The target is a YkgJ family cysteine cluster protein from Desulfobulbaceae. Its binding site is a mostly helical surface that combines nonpolar side chains, glycines and polar residues, and the binder is a helical minibinder of 77 residues.

Target sequence: MTTKAAKNLDAYYSGSIDDKLRVARQLFQQQGARLLSQQDILDALKGLQQGEAKLNRQMQAMNMGSRCSSCAAGTDGGCCSSFMAGNTDAILLLINLLLGITIDQRNNGDECCYLGPQGCIFIIKPIFCLNYNCGHIKEAATQDEMRDLEMLAGALLGKQTKLEAVILERLEEK

Starting binder sequence: SIYFESAYAEFLASKVKRQPGNTKKVKEFLKELEKVVENPLFEESKKEVREDLSEALKLVKNKEARKMIENIIKKLS

Modelled complex:
Amino acid sequence: MTTKAAKNLDAYYSGSIDDKLRVARQLFQQQGARLLSQQDILDALKGLQQGEAKLNRQMQAMNMGSRCSSCAAGTDGGCCSSFMAGNTDAILLLINLLLGITIDQRNNGDECCYLGPQGCIFIIKPIFCLNYNCGHIKEAATQDEMRDLEMLAGALLGKQTKLEAVILERLEEK
Amino acid sequence: SIYFESAYAEFLASKVKRQPGNTKKVKEFLKELEKVVENPLFEESKKEVREDLSEALKLVKNKEARKMIENIIKKLS
Repeated sequence: MTTKAAKNLDAYYSGSIDDKLRVARQLFQQQGARLLSQQDILDALKGLQQGEAKLNRQMQAMNMGSRCSSCAAGTDGGCCSSFMAGNTDAILLLINLLLGITIDQRNNGDECCYLGPQGCIFIIKPIFCLNYNCGHIKEAATQDEMRDLEMLAGALLGKQTKLEAVILERLEEK
Repeated sequence: SIYFESAYAEFLASKVKRQPGNTKKVKEFLKELEKVVENPLFEESKKEVREDLSEALKLVKNKEARKMIENIIKKLS
């Protein structure tokens, strides 16, 4: 790995929350149109959106929205903590920008800075924020519901990991 | 599910490889990966995970993290 490639990865994955968003916005401004002109990236982004829609439908059927809101209102602040914002890398932020959202950080105290008035702002969420392994969800869900949730989450995660690798390769091209 | 565990293992290994100097996060991801490779549902993607971890060994300098990587590679053999 070259010194330049190592510095780029460090900027994408190891920076502060603010630095990673800055890097993602710069990448989007500089390379977004080029990335969106490539058919394999467009197809992968559509696949991510379709997978996320299926996952969201499953989560809604399992009442995960209301359960997570109730947990977040409790004493421990739920799963959307400021710590979870730190697990969001610049490439995942870039993927969300490519999907057409605007990303603004909010001052939410101990809660995640990416939590908006209607919930998480991301179309493609970090895996740690999907709550597939939450004890409260597992306690309420049937075995079939958990199996379906895990299958949909796994399929989405596979597509996300593959697209991340493709984007990293394309960012190194000149 | 078998599919989720494979995808999660590949995800975790790729994150270790992508941030070799971030020792705290590398250790967090490796702890999760240790759990996944011990899960009976983890059957797929052993080669891909080994390849990513082998690349990470070339880059990770922290002694404890390197030992964790080596132990996981051995379990994947």

On the target, I127, F128, Y132 and L157 supply nonpolar surface near A153 and G154, while the site also takes in Y13, L168 and the acidic D89, E150 and E164. The binder meets it mainly through helix 1. All structures and outcomes here are computed, with no measured affinities behind them. Each trial makes several replacements in the parent, meaning the best design so far, and is compared with it.

Trial 1. What happens when the starting binder receives F11Y and R18Y in helix 1 and K27L in helix 2?

Result: Predicted affinity rises. Y11 keeps the phenylalanine's contacts with target I127, F128 and L157, and position 27 has no lasting contact either way. R18 lies against target Y13 and L168, whereas Y18 also reaches L9 and E164. The broad ring plausibly covers this partly nonpolar patch better, though its share of the gain is not isolated. All three replacements are carried forward.

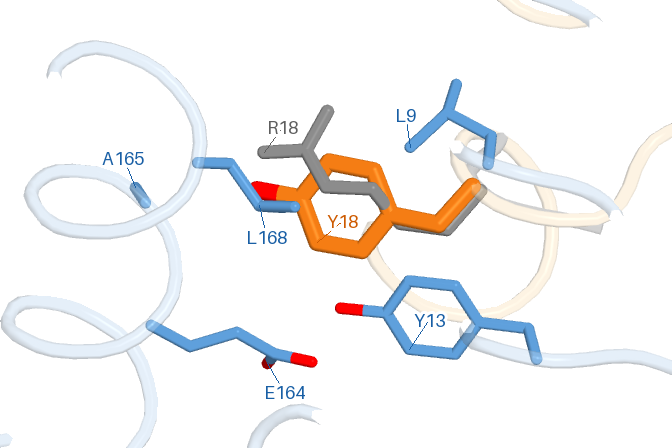
R18Y is shown with target L9, Y13, E164 and L168, with the old side chain gray, the new one orange and target residues blue. Throughout, dashed lines are the polar contacts of just the one model drawn; the description keeps to bonds found in a majority of the models.

Trial 2. How does the new parent respond to F4I, A7N and E10K, all in helix 1?

Result: The modelled interface deteriorates. I4 retains target Y132, E150 and A153 but loses G154. N7 hydrogen-bonds to the backbone of target G154 and meets G158, giving up alanine's contact with L157. Position 10 only grazes target T161 with either charge. The new hydrogen bond may not repay the lost nonpolar contact, and the parent stays.

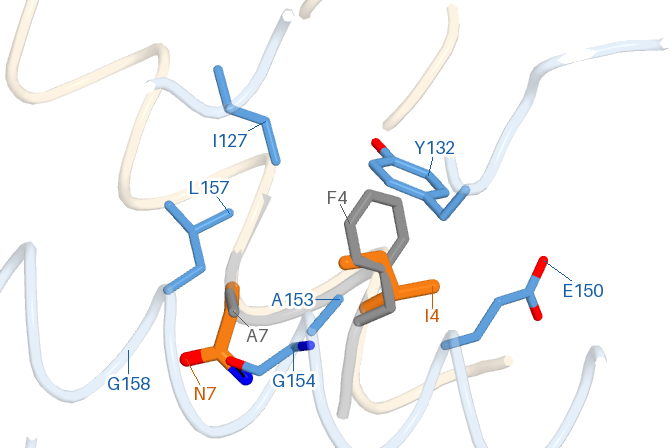
F4I and A7N are shown with target Y132, E150, A153, G154, L157 and G158.

Trial 3. What follows from A7F and Y8L in helix 1, with F29L in helix 2?

Result: Predicted binding is weaker. F7 adds target G158 to alanine's G154 and L157. However, L8 keeps only target L157, and L29 no longer holds against the target, so F128 loses the aromatic rings at both positions. Uncovering F128 is a possible cause, as is bulk at position 7.

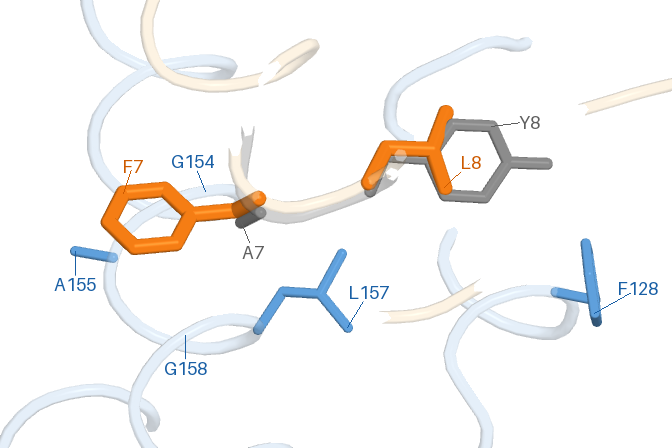
A7F and Y8L are shown with target F128, G154, L157 and G158.

Trial 4. How does the binder fare with K15H in helix 1, K24E in helix 2 and L59A in helix 3?

Result: It is a better predicted binder. K15 forms salt bridges with target D89 and E164; H15 instead hydrogen-bonds to E164 and rests against both it and Y13. A compact polar ring may suit this spot better than a flexible, charged chain. Position 24 stays off the interface and A59 drops leucine's contact with target M1, but either could contribute. This design becomes the parent.

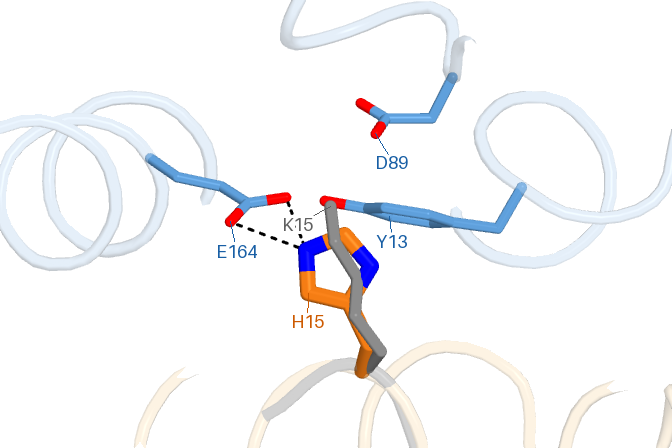
K15H is shown with target Y13, D89 and E164.

Trial 5. What do H15K, Y18R and F29I do together?

Result: Predicted affinity falls sharply. K15 regains its salt bridges to target D89 and E164 but leaves Y13. R18 keeps target Y13 and L168 while losing E164, and I29 lets go of F128. Rings at 15 and 18 seem to serve better than positive charges, despite the acidic residues nearby.

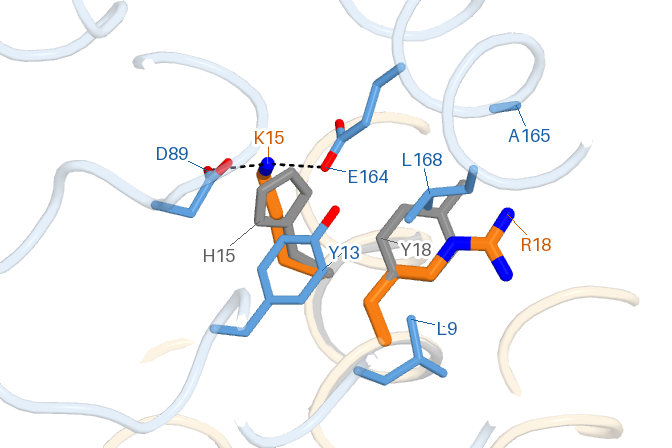
Y18R and H15K are shown with target Y13, D89, E164 and L168.

Trial 6. What is the effect of F4Q, E10D and F29W?

Result: Predicted binding is far weaker, and the binder cannot be placed reliably, so its new contacts are unknown. In the parent, F4 lies among target I127, Y132, E150, A153 and G154, where polar glutamine would probably be a poor substitute. Tryptophan might also crowd target F128, while position 10 has little contact to lose.

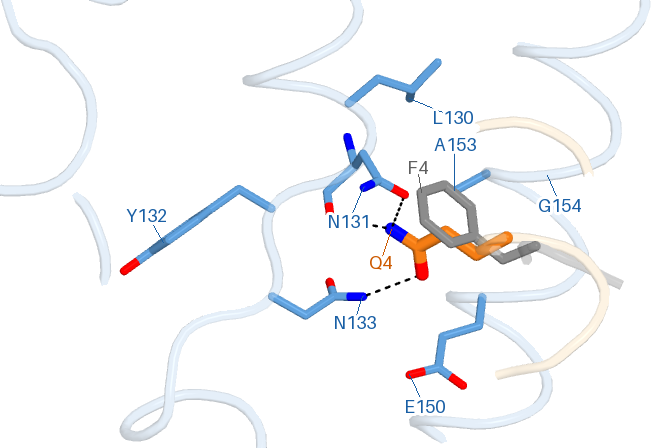
F4Q is shown with target Y132, E150, A153 and G154.

Trial 7. Where do F29L, D52H in helix 3 and R66K in helix 4 leave the design?

Result: Predicted affinity is essentially unchanged, and the parent is retained. L29 only brushes target F128, which F29 contacts firmly. Positions 52 and 66 remain away from the interface. The ring at 29 thus looks dispensable here, which points toward positions 7 and 8 as the source of the loss in trial 3.

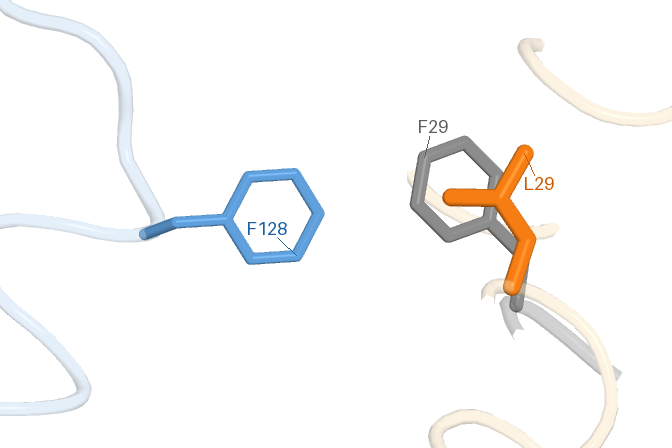
F29L is shown with target F128.

Trial 8. How do Y8M, H15K and Q19L, in the loop after helix 1, affect the complex?

Result: The modelled interface deteriorates greatly. M8 keeps target F128 and L157 and adds I127. K15 trades histidine's hydrogen bond for salt bridges to target D89 and E164, and L19 touches target Y13 as glutamine does. Binder N22 gains a hydrogen bond to target S14, but binder K25 loses its bond to target N87 and binder F29 leaves F128. Helix 2 may have shifted, although the contacts do not explain so large a drop.

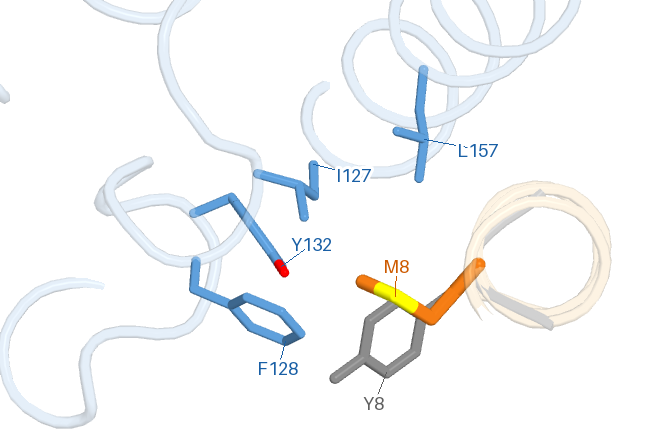
Y8M is shown with target I127, F128 and L157.

Trial 9. What comes of F4S, Y11M and K25R?

Result: The variant is a much poorer predicted binder, with no trustworthy docked position. Serine is too small to cover F4's surface between target Y132 and G154, and methionine lacks the ring that Y11 lays against target I127, F128 and L157. Removing both rings is a likely cause. Whether R25 could keep lysine's hydrogen bond to target N87 is unknown.

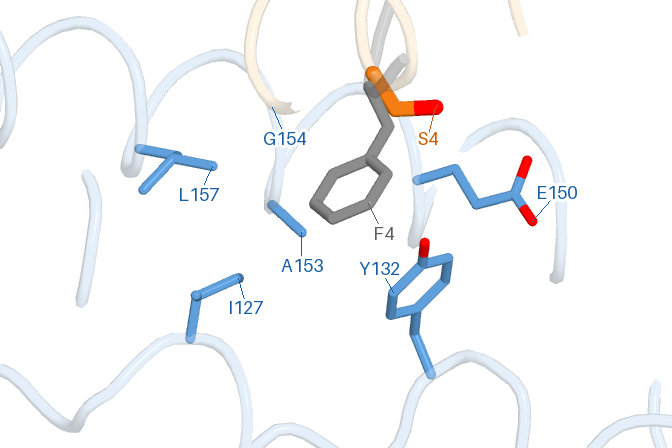
F4S is shown on the parent's pose with target I127, Y132, E150, A153 and G154.

Trial 10. How does helix 1 respond to A7P, Y11W and H15Y?

Result: Predicted affinity is far lower, and the binding arrangement becomes uncertain. Proline lacks a backbone NH and could distort the helix where A7 meets target G154 and L157. The larger rings might not fit where Y11 meets target F128 and H15 bonds to target E164. These possibilities cannot be separated.

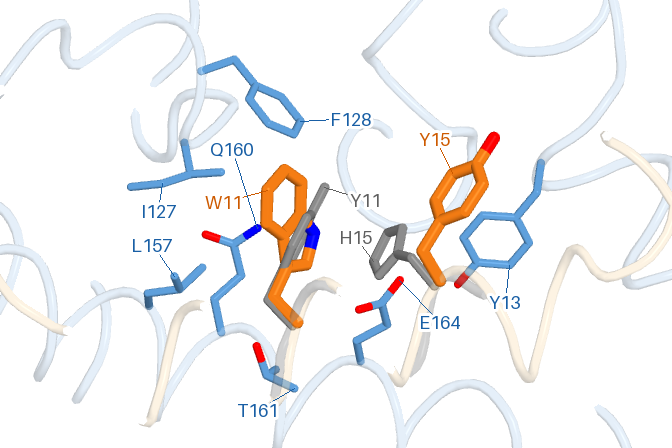
Y11W and H15Y are shown on the parent's pose with target Y13, I127, F128, L157 and E164.

Trial 11. What happens with F4M, A7E and Y8R?

Result: Predicted binding weakens drastically. Of phenylalanine's contacts, M4 keeps only target Y132 and A153. E7 brings a charge against target G154 and L157, and R8 merely skims I127, Y132 and L157, abandoning tyrosine's contact with F128. Thinner packing and unpaired charges on a nonpolar surface probably both cost something.

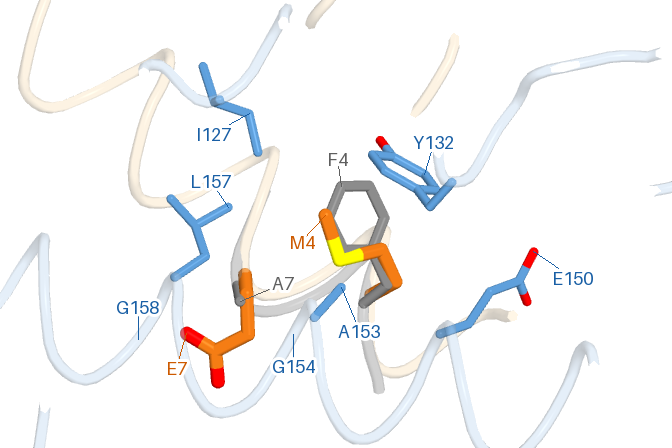
F4M and A7E are shown with target Y132, A153, G154 and L157.

Trial 12. What do F4V, Y8I and Q19D bring about?

Result: The modelled interface deteriorates severely. V4 loses target I127 and A153, and I8 exchanges F128 and L157 for Y132. D19 still touches target Y13. Binder Y11 also loses target F128, and binder K25 its hydrogen bond to target N87. These short, beta-branched side chains favor helices less and may seat helix 1 differently.

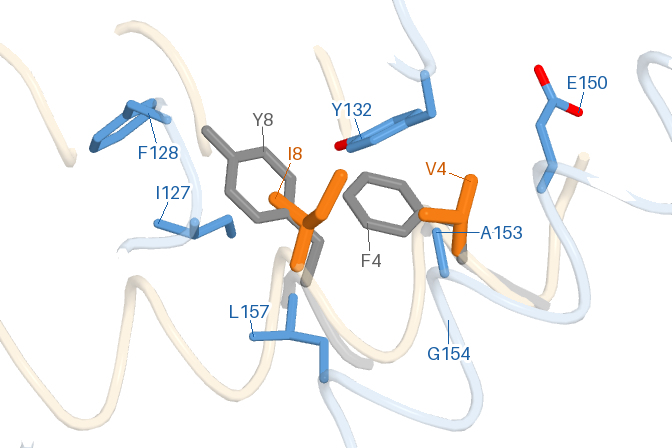
F4V and Y8I are shown with target I127, F128, Y132, A153 and L157.

Trial 13. How does the design fare with F4L, E10N and the loop replacement N22L?

Result: Predicted binding holds about level, so the parent stays. L4 preserves phenylalanine's contacts except target I127, suggesting that leucine can fill much of this space. N10 still grazes target T161, and L22 settles against target Y13 and S14, which asparagine only brushes. Binder Y8 loses target F128, while binder K25 switches its hydrogen bond from target N87 to the Y13 backbone, near the like-charged target K20. Gains and losses may cancel.

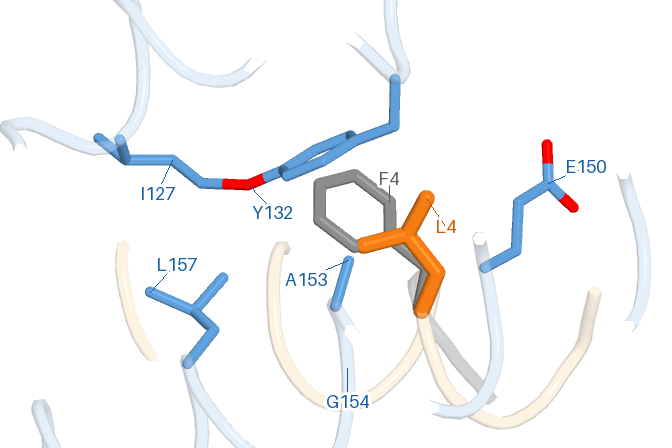
F4L is shown with target I127, Y132, E150, A153 and G154.

Trial 14. What follows from Y11E, H15K and Y18R?

Result: Predicted affinity drops steeply. E11 keeps target I127 and L157 and hydrogen-bonds to T161, but loses F128 and sits near the like-charged E164. K15 again trades target Y13 for salt bridges, and R18 loses E164. Binder L12 picks up target I127, while binder F4 slides from I127 and Y132 toward L130 and N131. Charge repulsion and the loss of these rings plausibly displace the helix.

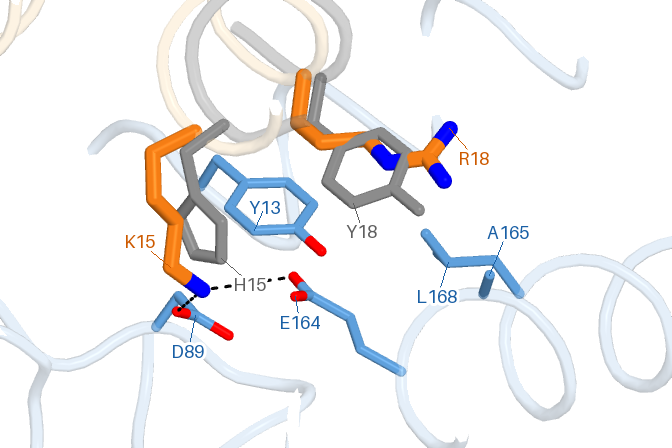
Y18R and H15K are shown with target Y13, D89, E164 and L168.

Trial 15. What is the effect of F4L, Y11R and H15F?

Result: This is a far poorer predicted binder, and no dependable pose emerges. Since L4 is tolerated in trial 13, suspicion falls on the other replacements. Arginine puts a charge where Y11 covers target I127, F128 and L157, and phenylalanine cannot make histidine's hydrogen bond to target E164.

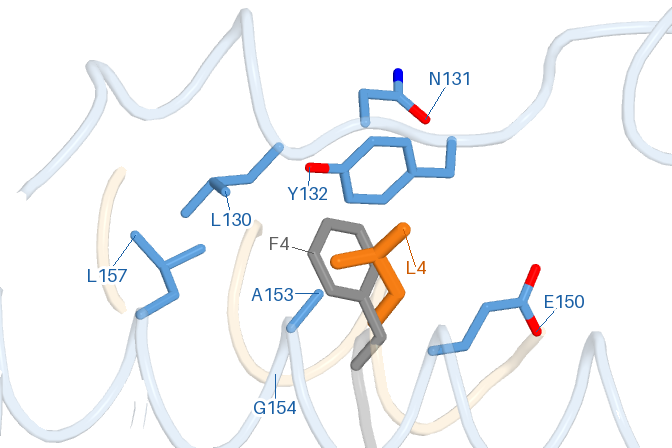
F4L is shown with target Y132, E150, A153 and G154.

Trial 16. How do F4Y, Y18F and F29M change matters?

Result: Predicted affinity is lower. Y4 gains target L157 but loses I127 and G154. F18 keeps tyrosine's contacts and adds target A165, while M29 leaves F128. Binder Y8 and Y11 also lose target F128, and binder H15 sits less closely against target E164. The added hydroxyl at position 4 may nudge the helix out of place.

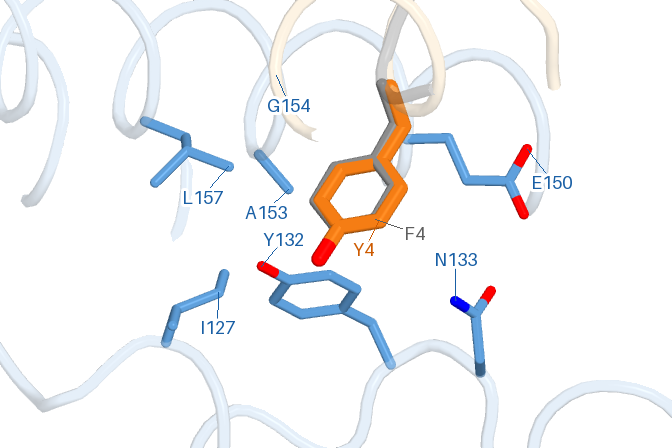
F4Y is shown with target I127, Y132, G154 and L157.

Trial 17. What happens with A7H, Y11R and Y18R?

Result: Predicted binding is weaker. H7 exchanges target L157 for G158. R11 gains a hydrogen bond to target Q160 and a salt bridge to E164 but loses F128, and R18 loses E164. Binder F4 moves from target I127, Y132 and G154 to N131 and L157, and binder E5 approaches the like-charged target E150. The new polar bonds apparently do not offset the disturbed packing.

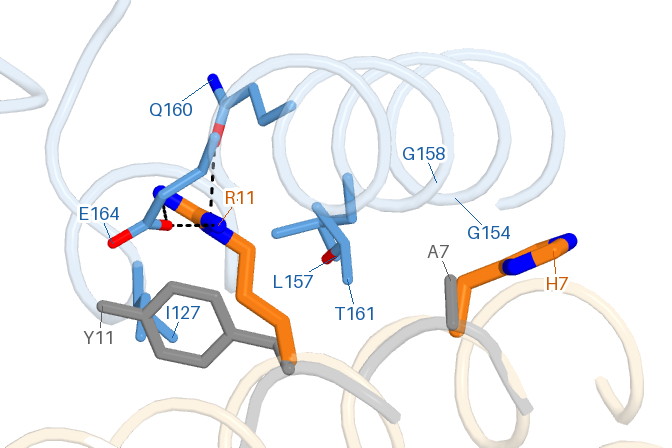
Y11R and A7H are shown with target I127, G154, G158, Q160 and E164.

The best design overall is that of trial 4, carrying F11Y, K15H, R18Y, K24E, K27L and L59A. Its predicted binding is far stronger than the starting binder's, and its interface is modelled with confidence.

Final binder sequence: SIYFESAYAEYLASHVKYQPGNTEKVLEFLKELEKVVENPLFEESKKEVREDLSEALKAVKNKEARKMIENIIKKLS

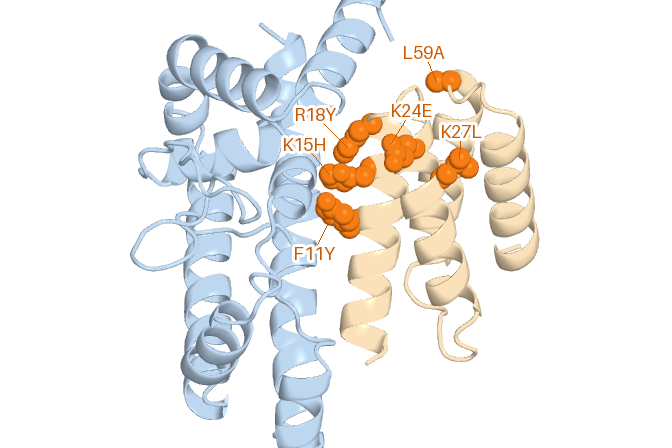
The whole final complex is shown with the target pale blue, the binder pale orange and side chains that differ from the start as orange spheres.

The predictions favor an interface carried by one face of binder helix 1, though the grouped replacements make each preference an inference. Position 4 suits phenylalanine, or possibly leucine, between target Y132 and G154. Position 7 does best as a small alanine against target G154 and L157, and tyrosines at 8 and 11 cover target F128 and L157. Further along, the predictions favor histidine at 15, hydrogen-bonded to target E164, and tyrosine at 18, against target Y13 and L168. Binder positions 10 and 29 appear more tolerant.

They disfavor polar or beta-branched residues at 4, bulk or proline at 7, loss of the ring at 8 and charge at 11. Nearby acids make lysine at 15 and arginine at 11 or 18 tempting, but in these models the target prefers well-fitted rings to extra positive charges.